A minibinder against the ribosomal silencing factor RsfS

A tryptophan on a helix, offering a broad aromatic face, is the most distinctive residue of this site on the ribosomal silencing factor RsfS from Eubacteriales. Nearby strands and loops add a second tryptophan, aliphatic side chains and several acidic groups.

Target sequence: MSKISVLEIAAKALNDKKATDLYAVKISDLTIIADYFLLATATSTTHVRALVNAVEEALEKVGIQPHHVEGKATGWILLDYGDTVIHVFTKEAREYYQLERLWNDGEKIDLAKILETAQEAE

Starting design, a 70-residue minibinder: MSEEEEEEEYEEELRAIARRQIRKARRAGISDETLRRIIEKVKEIFGSMPSLRALIIFIALVKKEIKKRR

All structures and binding effects here are model predictions, and experiments might show something different.

The binder meets the site mainly through helix 3. Its L52 and R53 lie by the target's E70 and L78, while I56, I59, A60 and K63 surround the target's helical tryptophan, W103. Helices 1 and 2 make flanking contacts. Each trial adds mutations to the running best, which is initially the starting design. Mutations always refer to the binder, and target residues are identified as such.

Trial 1. With Y10L/R53L in place, the binder is predicted to underperform the running best by a wide margin. Y10, on helix 1, ordinarily rests against the target's H68 and hydrogen bonds to its D80. R53, on helix 3, forms a salt bridge with the target's E70 and a hydrogen bond to its W76 backbone. Leucine side chains can make none of these polar bonds, but the mutant cannot be placed reliably on the target, so its contacts are unknown.

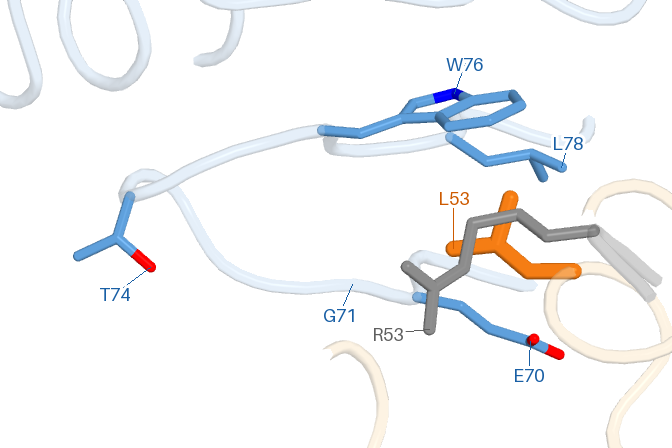
R53L beside target residues E70, W76 and L78, with the old side chain gray, the new one orange and the target's residues blue. Only one of the repeated predictions is pictured each time, with dashes for its possible hydrogen bonds; the text follows the consensus of the predictions, so the two can differ.

Trial 2. Y10N/L55E destabilizes the modelled complex. The short N10 only grazes the target's H68 and loses the bond to its D80. On helix 3, E55 gives up the leucine's contact with the target's I33, a nonpolar partner ill suited to a carboxylate. Either loss could outweigh a new hydrogen bond from K63 to the target's L102 backbone.

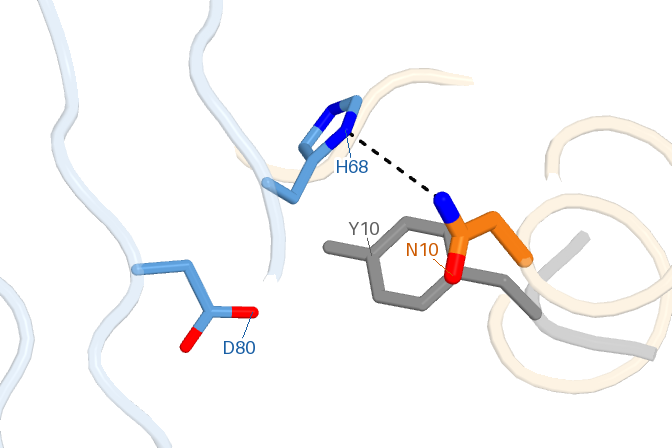
Y10N with the target's H68 and D80.

Trial 3. For Y10A/R20Y, the predicted outcome is a loss of affinity. A10 reaches neither of the tyrosine's partners, and Y20, also on helix 1, loses the arginine's faint contact with the target's I32. K63 again gains a bond to the target's L102 backbone. Removal of the ring and hydroxyl at position 10 seems the likelier cause, although it is not isolated.

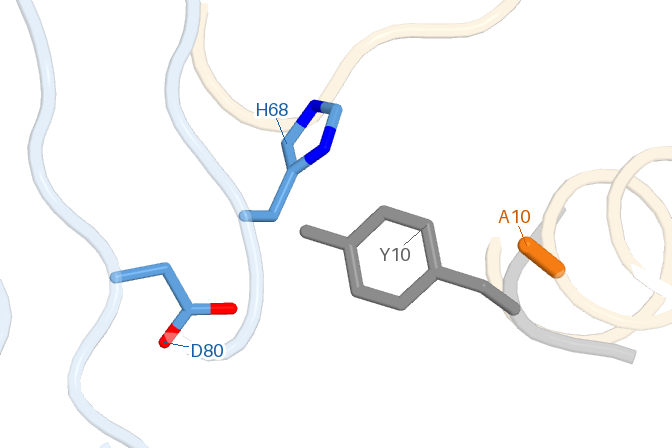
Y10A with the target's H68 and D80.

Trial 4. R20W/R53L is likely to be highly detrimental to binding, relative to the running best. W20 settles against the target's I32, and L53 retains the main-chain bond to the target's E70 and contact with its E70, W76 and L78. Missing are the arginine's salt bridge and its bond to the target's W76 backbone, which suggests that nonpolar bulk alone is insufficient here.

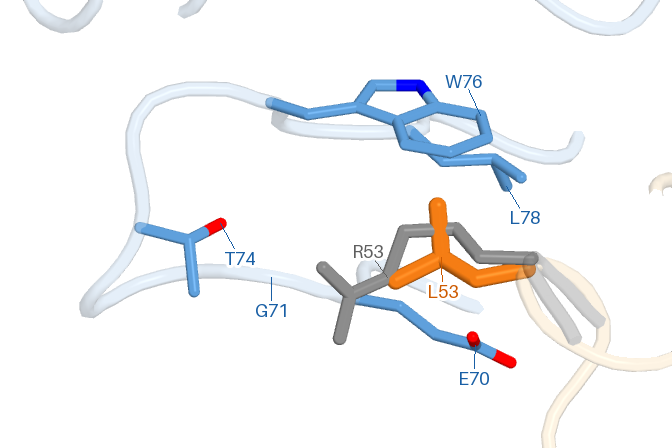
R53L among the target's E70, W76 and L78.

Trial 5. With K63R/K64E in place, the binder is predicted to outperform the running best. On helix 3, R63 keeps the lysine's contacts with the target's L30 and W103 and the salt bridge to its D105. K64 has no stable partner, whereas E64 pairs with the target's R101. R20 also settles onto the target's I32. Placing an acid opposite a basic residue plausibly explains the gain, though R63 may contribute. Both mutations are carried forward.

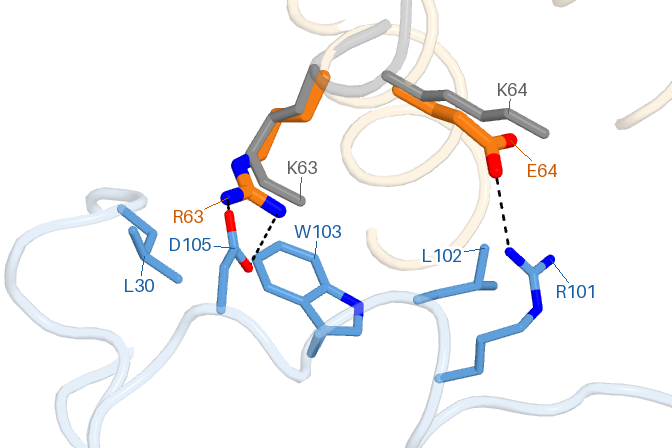
K63R/K64E with the target's L30, R101, W103 and D105.

Trial 6. R53H/E64Q is computed to destabilize the complex. H53 preserves the packing and the hydrogen bonds to the target's E70 and W76, but this mostly neutral side chain forms no salt bridge. Q64 likewise loses its ion pair and only skims the target's R101 and L102. Elsewhere, I56 gains the target's L78 and I45 leaves its Y97. The two missing charge pairs are the probable cost.

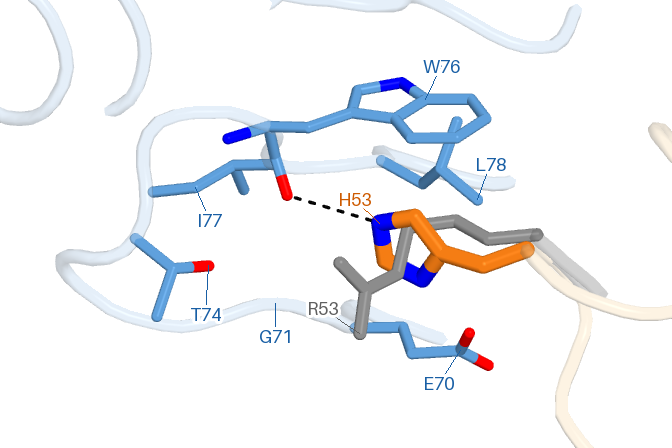
R53H among the target's E70, W76 and L78.

Trial 7. For A60T/R63S, the prediction is a large loss of affinity. A60, on helix 3, fits against the target's L102 and W103, but T60 keeps only the leucine. S63 loses all the arginine's contacts, including the salt bridge. I56 also leaves the target's W103 and meets its L99, while I57 gains its Y97. Crowding at position 60, shortening at 63, or both may loosen the helix from the tryptophan.

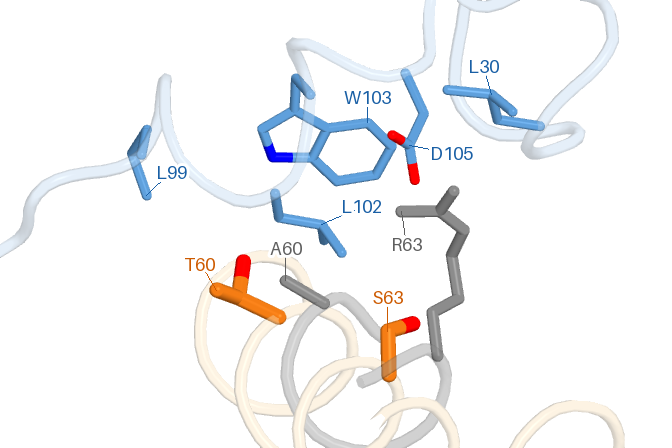
A60T/R63S with the target's L30, L102, W103 and D105.

Trial 8. Y10N/F46Y is expected to be strongly detrimental to binding. On helix 2, Y46 lies against the target's W76 and Y97, as phenylalanine does. N10 again loses the bond to the target's D80 and most contact with its H68, and R20 slips off the target's I32. The visible losses are on helix 1, though the added hydroxyl at position 46 may carry its own penalty.

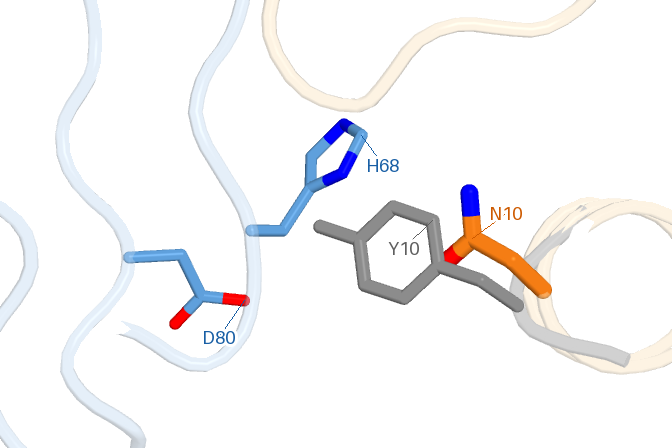
Y10N beside the target's H68 and D80.

Trial 9. With R53K/I56P in place, the binder is predicted to fall far behind the running best. No dependable bound arrangement emerges. I56 normally contacts the target's F37 and W103, and proline, lacking an amide hydrogen, may distort helix 3 there. Lysine keeps the charge of R53 but lacks the flat guanidinium group that engages the target's E70.

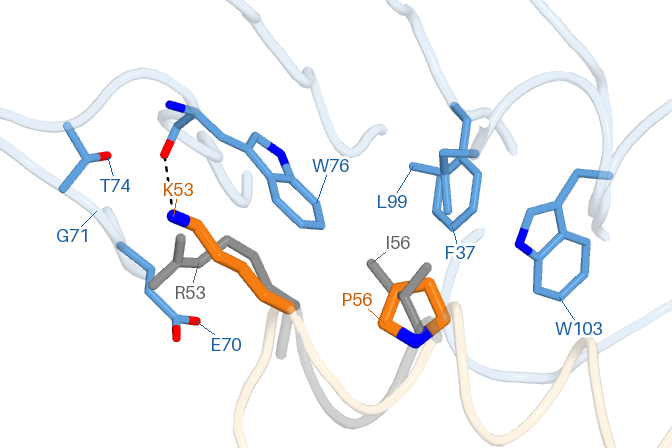
R53K/I56P with the target's F37, E70, W76 and W103.

Trial 10. I57F/R63V greatly destabilizes the modelled complex. On helix 3, I57 contacts only the target's W76, while F57 also reaches its Y97, L99 and L102. V63, however, loses the target's W103 and D105 and scarcely meets its L30. The wider aromatic contact either fails to repay that loss or is itself a poor fit.

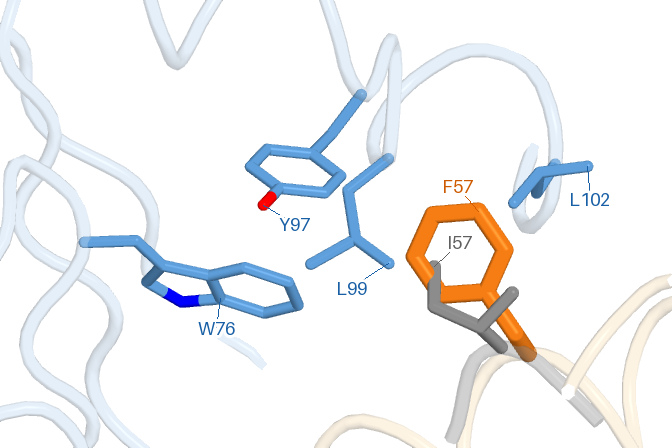
I57F among the target's W76, Y97, L99 and L102.

Trial 11. For E13R/I59V, the predicted outcome is a gain of affinity. E13, on helix 1, has no lasting target contact, whereas R13 donates a hydrogen bond to the backbone of the target's I33, in a loop. The smaller V59 retains contact with the target's I33 and W103, and L52 gains its V85. The new bond, an easier fit of helix 3, or both may be responsible. Both mutations join the running best.

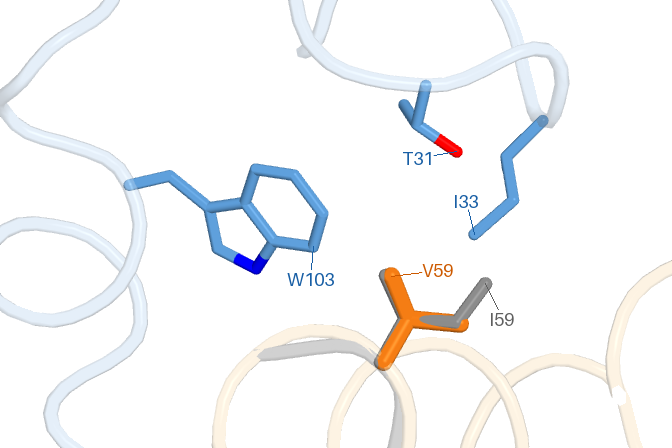
I59V with the target's T31, I33 and W103.

Trial 12. F46L/R53Q is predicted to destabilize the complex. L46 still meets the target's W76 and Y97, though without an aromatic ring. Q53 keeps both hydrogen bonds involving backbone atoms, but loses the salt bridge and packing with the target's E70. This again suggests that a neutral hydrogen-bond donor replaces only part of what arginine supplies.

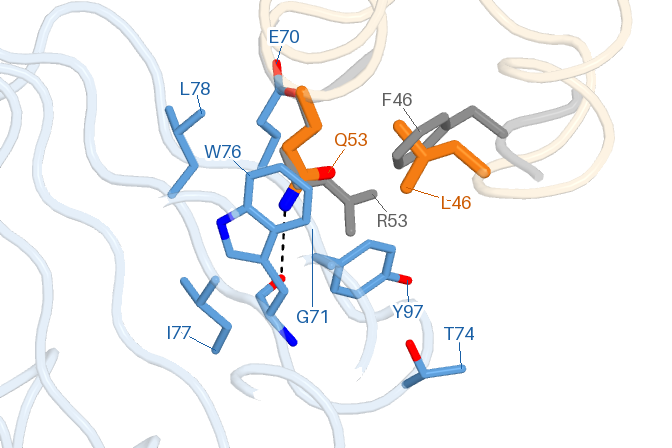
F46L/R53Q with the target's E70, W76, L78 and Y97.

Trial 13. With F46Y/R63Y in place, the binder is expected to underperform the running best. Y46 keeps its two aromatic partners. Y63 stays on the target's L30, but leaves its W103 and exchanges the salt bridge to its D105 for a hydrogen bond and packing. I45 and L52 also lose the target's Y97 and V85, respectively. Either tyrosine could contribute to the decline.

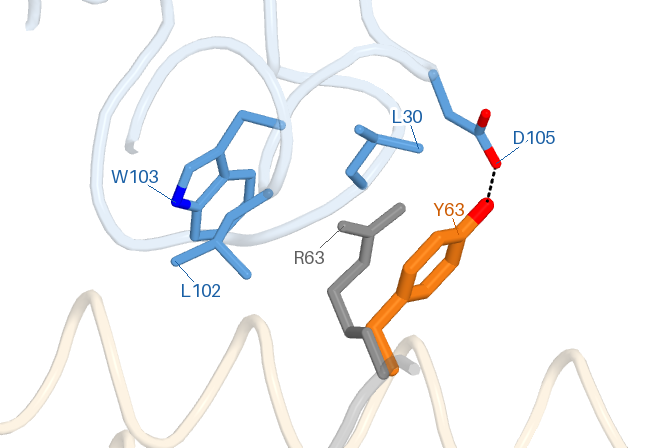
R63Y with the target's L30, W103 and D105.

Trial 14. L52I/I56L is likely, by prediction, to be detrimental to binding. Both mutations move a branch point while preserving size. I52 keeps the target's L78 and D80 but loses its V85, and L56 keeps the target's I33 and F37 but loses its W103. Added contacts from Y10 to the target's D80 and from S51 to its E70 do not compensate, so side-chain shape appears to matter in this core.

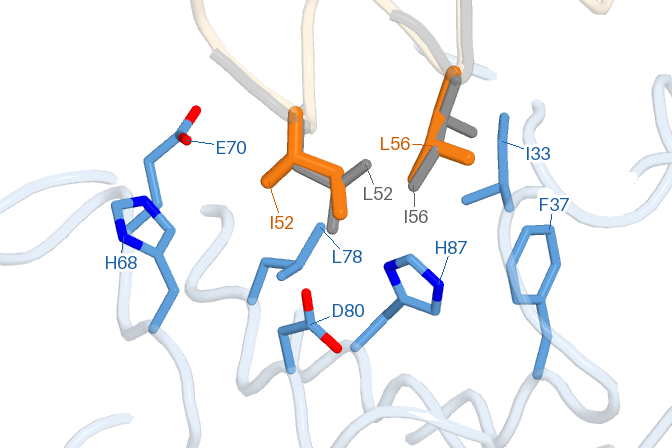
L52I/I56L with the target's I33, F37, L78 and D80.

Trial 15. For A60G/L61M, the prediction is essentially no change in affinity. G60 retains only slight contact with the target's L102 and W103, while its neighbour M61 lies more fully against that L102 than leucine does. Hydrogen bonds appear from the I56 backbone to the target's W103 and from R63 to its L102 backbone, and I57 reaches its Y97. Gains and losses seem to cancel, and neither mutation is kept.

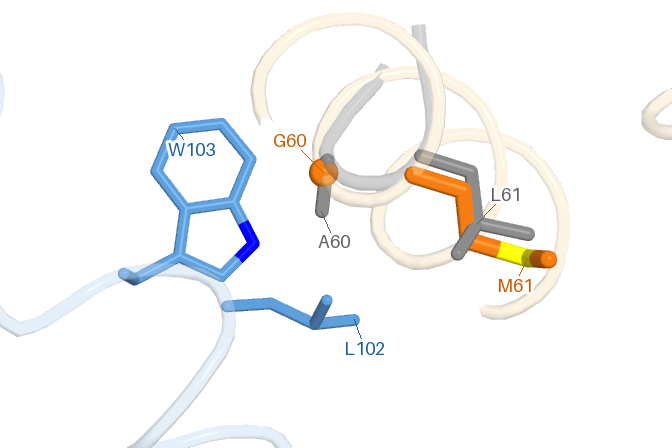
A60G/L61M with the target's L102 and W103.

Trial 16. R13G/A60I is expected to be severely detrimental to binding. G13 loses the bond to the target's I33 backbone. I60 contacts the target's L99, R101 and L102, but positions 56, 59, 60 and 63 all part from its W103, even as R63 gains a bond to its L30 backbone. As with threonine, a branched side chain at position 60 may wedge the helix away from the tryptophan.

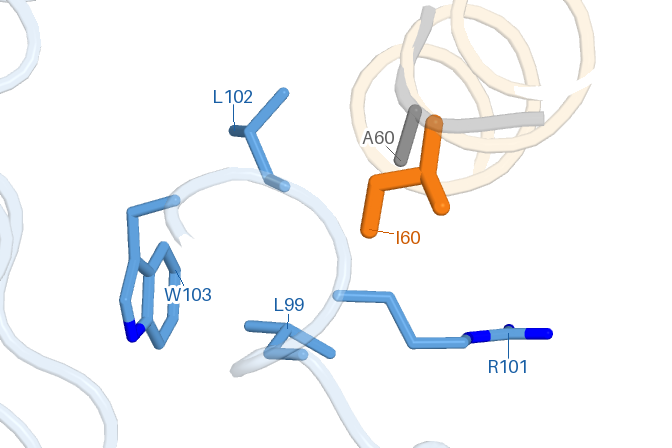
A60I among the target's L99, R101, L102 and W103.

Trial 17. With R53K/A60P in place, the binder is predicted to underperform the running best substantially. K53 keeps the arginine's other contacts but, despite its charge, forms no salt bridge with the target's E70. P60 retains the alanine's partners, yet L52 loses the target's V85, L55 loses its I33, and I56 trades packing against its W103 for a main-chain hydrogen bond. These scattered changes are consistent with proline disturbing helix 3.

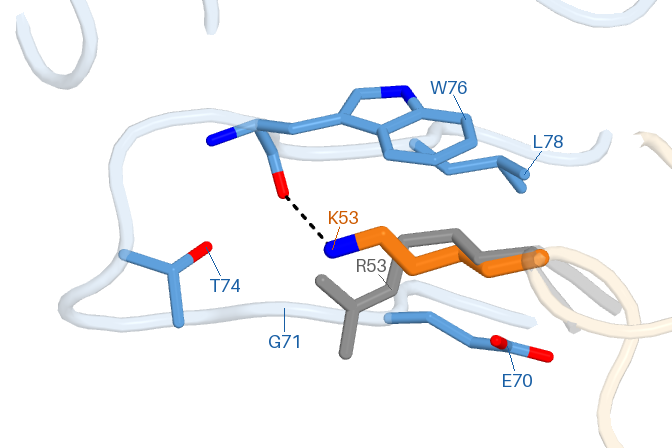
R53K among the target's E70, W76 and L78.

Trial 18. Y10N/F46N sharply destabilizes the computed complex. N10 once more only brushes the target's H68 and misses its D80. N46 hardly reaches the target's W76 and loses its Y97, and L52 leaves its V85. Small polar amides apparently cannot cover the surfaces that the two rings occupy.

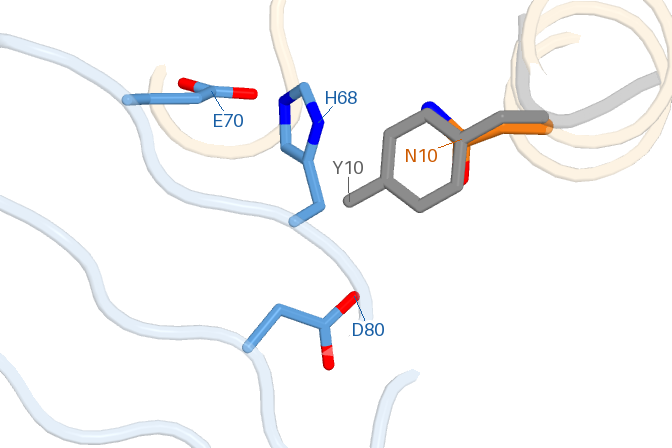
Y10N with the target's H68, E70 and D80.

Trial 19. For S51T/I56L, the predicted outcome is a loss of affinity. Position 51, in the loop before helix 3, makes only glancing contact with the target's E70 as either serine or threonine. L56 keeps the target's I33 and F37 but loses its W103, as in trial 14. The repetition implicates I56L, although neither trial tests it alone.

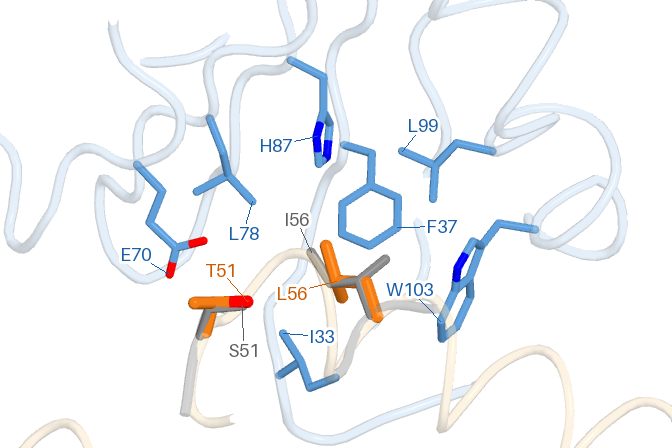
S51T/I56L with the target's I33, F37, E70 and W103.

The best design overall comes from trial 11. It carries E13R/I59V/K63R/K64E and is predicted to bind far better than the starting design, with a confidently modelled interface.

Final sequence: MSEEEEEEEYEERLRAIARRQIRKARRAGISDETLRRIIEKVKEIFGSMPSLRALIIFVALVREEIKKRR

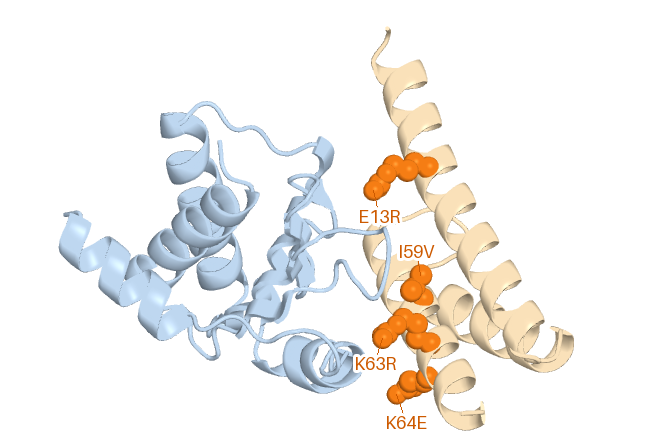
The whole final complex, with the target pale blue, the binder pale orange and the side chains that differ from the start as orange spheres.

The predictions favor a helix fitted closely around the target's W103. Isoleucine suits position 56, valine serves at 59, and position 60 is best kept small: alanine fits, and glycine is tolerated alongside M61. L52, L55 and I57 extend this nonpolar face across the target's L78, I33 and W76. On the flanks, the favored residues are aromatic, with Y10 at the target's H68 and D80 and F46 at its W76 and Y97.

Around that core, the predictions favor well-matched polar groups. Arginines at 53 and 63 combine packing with salt bridges to the target's E70 and D105, E64 pairs with its R101, and R13 reaches its I33 backbone. In the final model, the binder's E7 also hydrogen bonds to the target's H68, and K67 adds a salt bridge to the target's D105.

Because the mutations come in pairs, each preference is an inference. Within that limit, the predictions argue against replacing R53 or R63, shrinking Y10, exchanging I56 for leucine, placing branched side chains at 60, putting polar residues on the nonpolar contacts, or introducing proline into helix 3.